An isoleucine on a surface helix of gastropod nuclear transport factor 2 is the landmark of this site. The starting design, a 63-residue helical minibinder, packs against its side chain and hydrogen bonds to its backbone.

Target: MNPNFDTIGKQFVEQYYSVFDQKEIRGQVAIMYHPTDALLTFEGQQFQGVDAIAEKMKTIPLDNMMRQITTIDCQPTMDGGVLVNVIGQLKNSAENDKPLGFSQTFVLKPANNSFFIFHDIFRLVIHNM

Starting binder: DKMARSTLPALDIGLANLAATIKELGGKSKRFIRMYAKIAELRAKVERDGTHDPKDMDPVLKA

Predicted starting complex, target first:
Amino acid sequence: MNPNFDTIGKQFVEQYYSVFDQKEIRGQVAIMYHPTDALLTFEGQQFQGVDAIAEKMKTIPLDNMMRQITTIDCQPTMDGGVLVNVIGQLKNSAENDKPLGFSQTFVLKPANNSFFIFHDIFRLVIHNM
Amino acid sequence: DKMARSTLPALDIGLANLAATIKELGGKSKRFIRMYAKIAELRAKVERDGTHDPKDMDPVLKA
Repeated sequence: MNPNFDTIGKQFVEQYYSVFDQKEIRGQVAIMYHPTDALLTFEGQQFQGVDAIAEKMKTIPLDNMMRQITTIDCQPTMDGGVLVNVIGQLKNSAENDKPLGFSQTFVLKPANNSFFIFHDIFRLVIHNM
Repeated sequence: DKMARSTLPALDIGLANLAATIKELGGKSKRFIRMYAKIAELRAKVERDGTHDPKDMDPVLKA
């Protein structure tokens, strides 16, 4: 197991959101996913591979999204990867005032001194709604 | 835009990811080889100029 899992996972989250949260370049995150096999599950819908994931990124209505991360938890995997779980809040200032909780889980796999996304699960956390 | 250099780590992840995928497929995927080349061109542009047109990713995804 990778002894640097915590640093790797937290640096990955910073890198991922630094691109994702810029609407104009959001589509660039697609190259961080395994191009044929990575699976994104977004609010229960599944998108596999770079083409489906890039297309989904175009439809997410994040023009005025503000992200606030509450915590990032990381674990090493048996194959040298990193499991990353992110909890935070999202607010679309153009549509309403109430922030929504979110959870996002990544499984990162090693490749050539780097890490790429093999699994990604995103959920808005909606209680009593 | 000063935030263009913040994309360099993501481009480096993409290059490493594609290099591994190309090797796994024995170099038979011409599309992934083209994607690798396009990401490398974009990375060089960002590193040199500190910025890029957001549309510069379109050739990568259409490769």

That isoleucine is target Ile31. Every structure, gain, loss and neutral result below is computed rather than measured. Each design is made from, and compared with, the best one so far, called the parent.

### Design 1: position 35

The mutation p.Met35Tyr is predicted to be harmful. Binder Met35, on helix 2, lies against target Val50, whereas the tyrosine variant cannot be placed reliably. A rigid ring may fit poorly where a flexible chain could adapt.

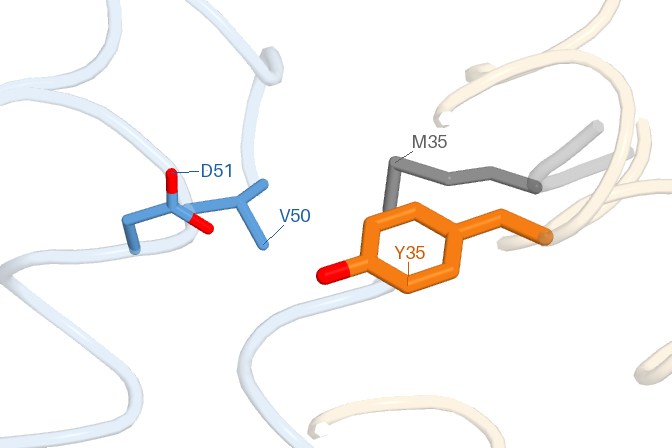
Binder p.Met35Tyr, with the old side chain gray, the new one orange, and target Val50 and Asp51 blue. In every panel, a dashed line is a polar contact in that particular model; the text counts only contacts that most of the models share.

### Design 2: position 6

With p.Ser6Leu, computed binding hardly moves, and the parent stays. Binder Ser6, on helix 1, grazes target Ser18, Val19 and Gln22, and leucine only brushes the latter two. Binder Thr7 gains packing with target Gln28 while binder Pro54 loses target Ile25, possibly an even trade.

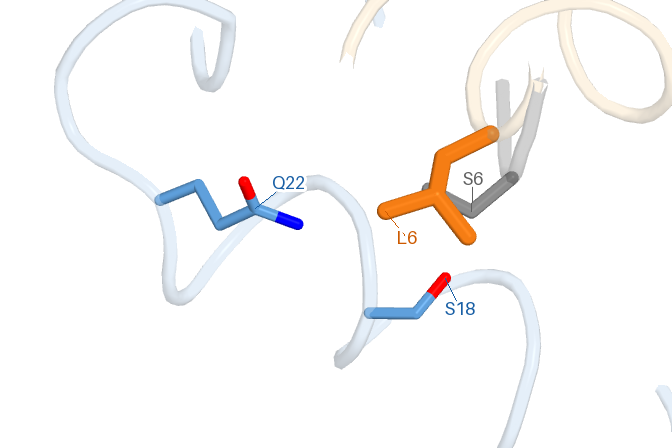
Binder p.Ser6Leu with target Ser18 and Gln22.

### Design 3: positions 3, 7 and 10

Together, p.Met3Ser/p.Thr7Arg/p.Ala10Trp are expected to hurt. Along the parent's helix 1, Met3 meets target Gln22, Thr7 skims target Val19, Ile25 and Gln28, and Ala10 rests on target Met32. The variant's placement is uncertain. Crowding by tryptophan or arginine is plausible, but no mutation can be singled out.

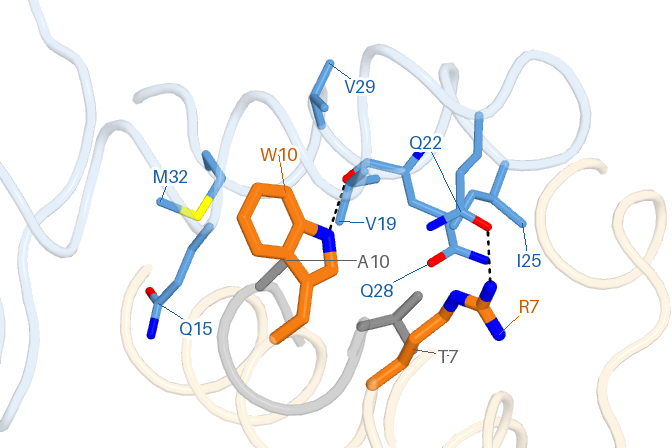
Binder p.Ala10Trp and p.Thr7Arg among target residues including Val19, Gln28 and Met32.

### Design 4: positions 7, 14 and 61

For p.Thr7Tyr/p.Gly14Tyr/p.Leu61His, predicted affinity decreases sharply. Binder Gly14 just reaches target Ile31, and binder Leu61, on helix 3, covers target Ala54. No dependable complex emerges, perhaps because tyrosines at 7 and 14 hold helix 1 off the surface.

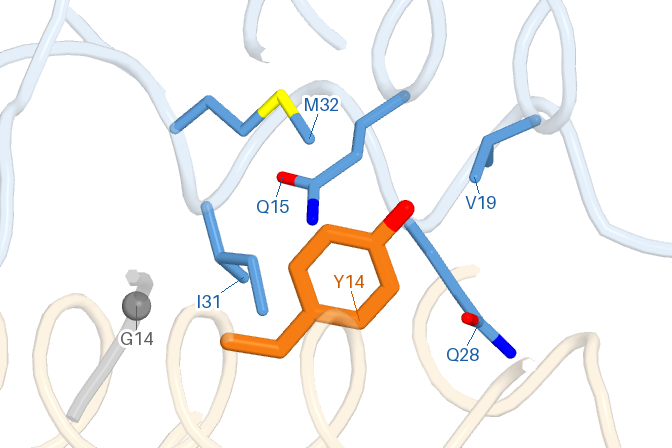
Binder p.Gly14Tyr with target residues including Gln28, Ile31 and Met32.

### Design 5: position 35

Introducing p.Met35Phe is expected to reduce affinity greatly. Methionine's contact with target Val50 again gives way to an unresolved arrangement. Since both aromatics lose, the ring is a likelier problem than tyrosine's hydroxyl.

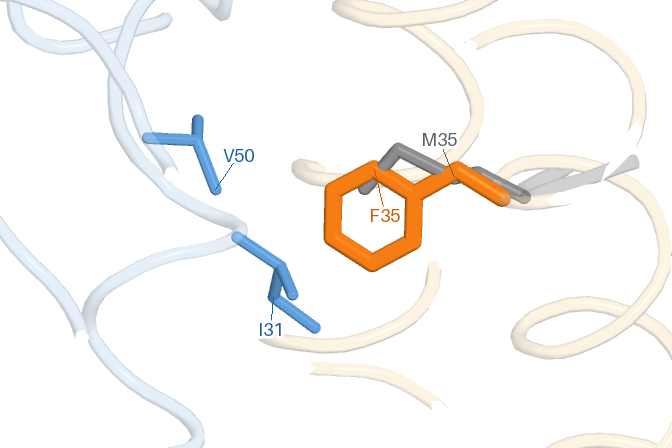
Binder p.Met35Phe beside target Ile31 and Val50.

### Design 6: position 57

With p.Met57Phe, predicted affinity increases greatly, and this becomes the parent. Both side chains reach from helix 3 to target Gln28 and Ile31, but the broad, rigid ring probably covers them better. Binder Thr7 also gains a hydrogen bond to target Gln28.

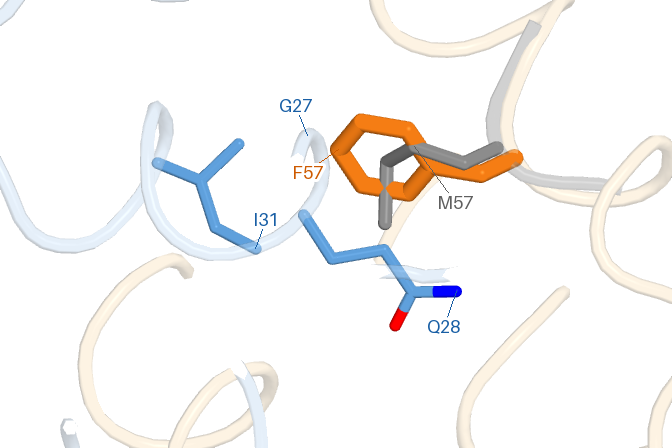
Binder p.Met57Phe with target Gly27, Gln28 and Ile31.

### Design 7: position 57

The mutation p.Phe57Leu is predicted to be very harmful. The parent's ring lies across target Gln28 and Ile31, while the leucine variant has no trustworthy placement. Hydrophobicity alone seems insufficient here, so shape and reach probably matter.

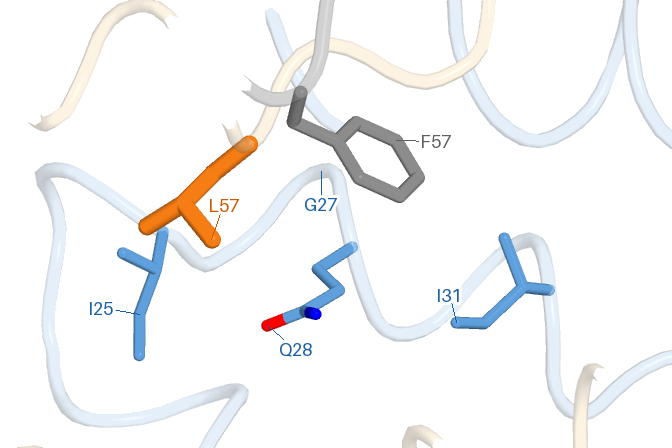
Binder p.Phe57Leu with target Ile25, Gly27, Gln28 and Ile31.

### Design 8: positions 10, 32 and 52

After p.Ala10Tyr/p.Phe32Met/p.His52Ala, computed binding goes down steeply. Binder Tyr10 keeps target Met32, adds Val19, Gln28 and Ile31, and hydrogen bonds to Gln28. However, methionine at binder position 32 retains target Pro35 without Thr36, and binder loop residue 52 gives up its light touch on target Ile25 and Gln28.

Binder Ser6 and Thr7 lose their hydrogen bonds to target Gln22 and Gln28, though binder Glu24 gains one to target His34. The extra contacts apparently fail to offset these scattered losses.

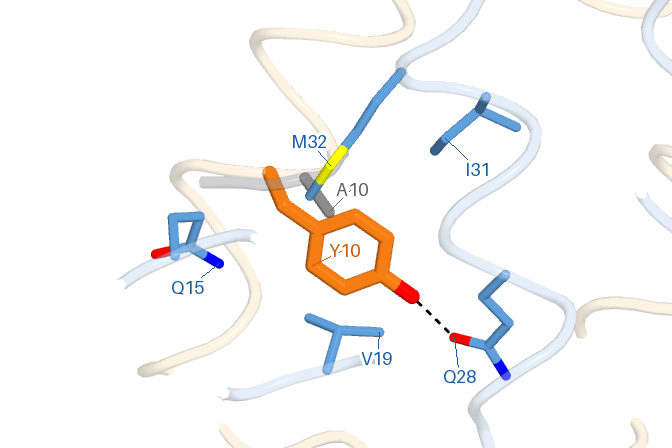
Binder p.Ala10Tyr with target Gln15, Val19, Gln28, Ile31 and Met32.

### Design 9: position 18

On its own, p.Leu18Glu is expected to hurt badly. Binder Leu18, on helix 1, sits against target Pro35, which glutamate scarcely reaches. A carboxylate is presumably a poor partner for that nonpolar ring. Binder Thr7 also loses its bond to target Gln28, while binder Glu24 gains one to target His34.

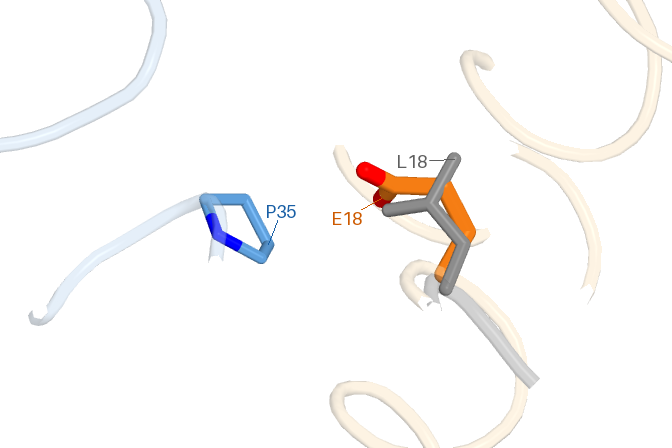
Binder p.Leu18Glu next to target Pro35.

### Design 10: positions 13, 17 and 31

Combining p.Ile13Leu/p.Asn17Ser/p.Arg31Lys makes predicted affinity decrease sharply. In the parent, Ile13 contacts target Met32 and Phe116, Asn17 hydrogen bonds to the backbone of target Ile31 and Tyr33, and Arg31 forms a salt bridge with target Asp51. Conservative as the mutations look, no reliable complex results. Serine may be too short to reach the backbone, though its effect is not isolated.

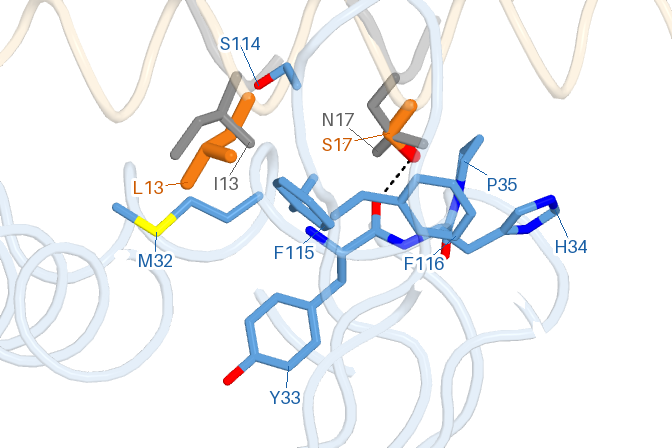
Binder p.Asn17Ser and p.Ile13Leu with target residues including Met32, Tyr33 and Phe116.

### Design 11: positions 6, 57 and 63

The set p.Ser6Asp/p.Phe57Leu/p.Ala63Val is expected to reduce affinity. Binder Asp6 keeps the hydrogen bond to target Gln22 and adds packing with Ser18, while binder position 63 has no lasting contact either way. Binder Leu57 touches target Gln28 but loses Ile31, and binder Met35 leaves target Val50. Losing the ring is a plausible cause, given design 7, although the drop is smaller here.

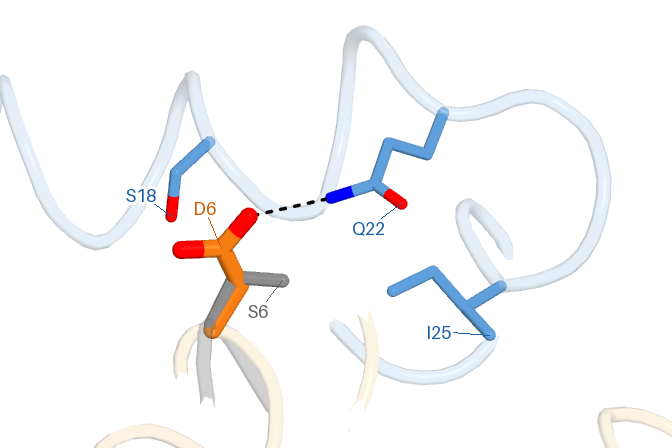
Binder p.Ser6Asp with target Ser18, Gln22 and Ile25.

### Design 12: positions 10, 13 and 39

With p.Ala10Glu/p.Ile13Lys/p.Ile39Phe, computed binding goes far down. Binder Ala10 and Ile13 cover target Met32, and binder Ile39, on helix 2, meets target Ile31. The variant's position is undetermined. Charges on a greasy patch, an oversized ring, or both could be responsible.

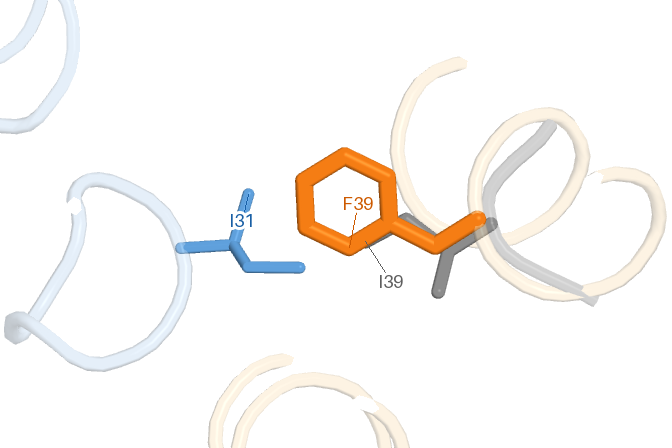
Binder p.Ile39Phe, laid onto the parent's pose, beside target Ile31.

### Design 13: positions 6, 39 and 57

The combination p.Ser6Glu/p.Ile39Leu/p.Phe57Met is predicted to be very harmful. Each position keeps its target partners: Gln22 for 6, Ile31 for 39, and Gln28 and Ile31 for 57. Elsewhere, binder Thr7 and Ala10 lose target Gln28 and Met32 respectively, and binder Glu24 bonds to target His34. Undoing design 6 probably contributes to the drop.

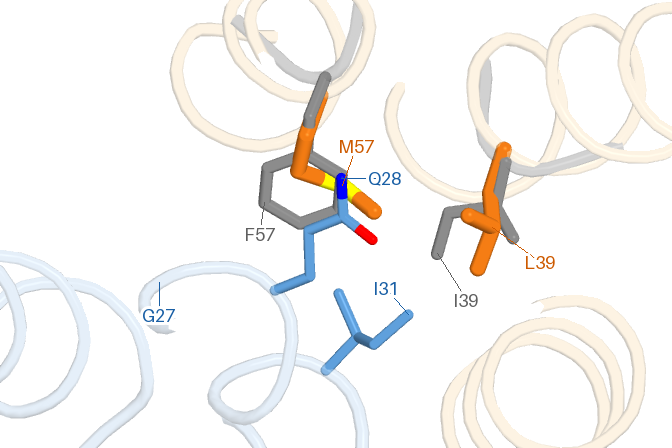
Binder p.Phe57Met and p.Ile39Leu with target Gly27, Gln28 and Ile31.

### Design 14: position 24

By itself, p.Glu24Asp is predicted to be harmless but no help, so the parent stays. Binder Glu24, late in helix 1, only grazes target His34, and the shorter aspartate makes no lasting contact. There seems to be little to lose here.

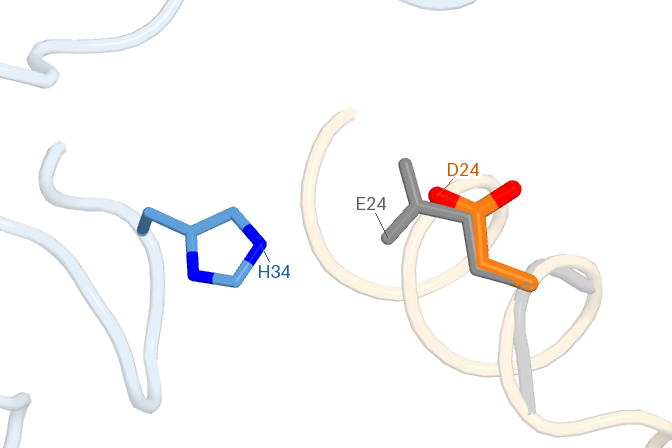
Binder p.Glu24Asp near target His34.

### Design 15: positions 3, 23 and 46

Together, p.Met3Arg/p.Lys23Glu/p.Val46Ile are expected to enhance affinity greatly, and all three pass into the new parent. Where binder Met3 lay against target Gln22, Arg3 forms a salt bridge with target Glu24 and leans on Ile25. Binder Lys2 takes over target Gln22, and binder Ser6 gains a hydrogen bond to the backbone of target Ser18 and packing with Val19.

Arginine's charged tip and long stem suit an acid beside a hydrophobe, making it the tempting explanation. Still, binder positions 23 and 46 could act indirectly despite lacking stable target contacts.

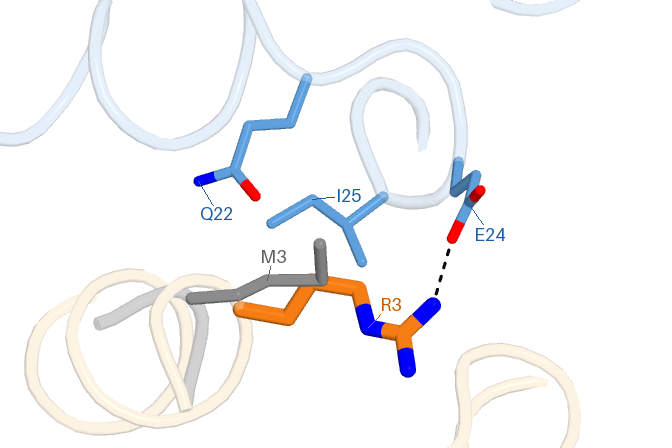
Binder p.Met3Arg with target Gln22, Glu24 and Ile25.

### Design 16: positions 2, 18 and 31

For p.Lys2Arg/p.Leu18Lys/p.Arg31Tyr, predicted affinity decreases steeply. The parent's residues engage target Gln22, Pro35 and Asp51 respectively, and the variant cannot be positioned with confidence. Tyrosine cannot supply the salt bridge, and lysine puts a charge beside the proline, so either may contribute.

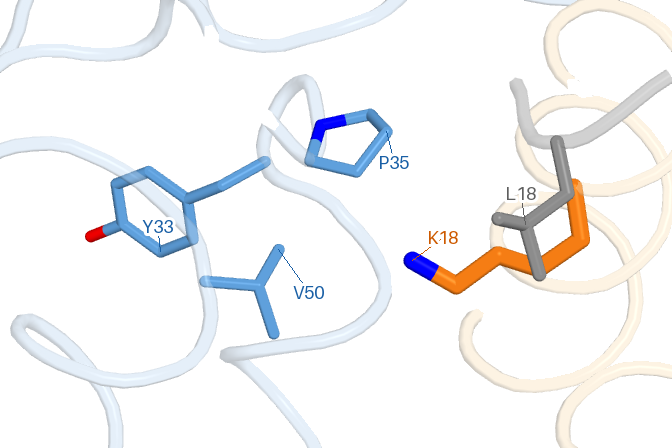
Binder p.Leu18Lys with target Tyr33, Pro35 and Val50.

### What the predictions favor

The best overall is design 15, carrying p.Met3Arg/p.Lys23Glu/p.Val46Ile/p.Met57Phe. Its interface is confidently modelled, and its predicted binding is far better than the starting design's.

Final binder: DKRARSTLPALDIGLANLAATIEELGGKSKRFIRMYAKIAELRAKIERDGTHDPKDFDPVLKA

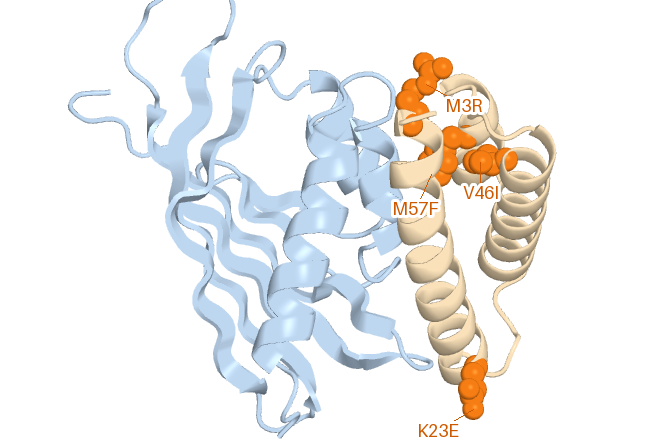
The whole final complex, with the target pale blue, the binder pale orange, and side chains that differ from the start as orange spheres.

The clearest preference is for phenylalanine at binder position 57, over target Gln28 and Ile31. Single mutations also favor nonpolar leucine at 18 against target Pro35, and flexible methionine at 35 against target Val50.

Combined mutations give less certain support for arginine at binder positions 3 and 31, opposite target Glu24 and Asp51. The same goes for binder Asn17 bonding to the target backbone, small residues at 7, 10 and 14, and hydrophobic ones at 13, 32 and 39. Binder positions 6 and 24 tolerate the single mutations tried.

The predictions argue against aromatic rings at binder position 35, leucine or methionine at 57, and, more tentatively, bulk where helix 1 lies close to the target. They also favor keeping charged side chains off the nonpolar surfaces of target Pro35 and probably Met32.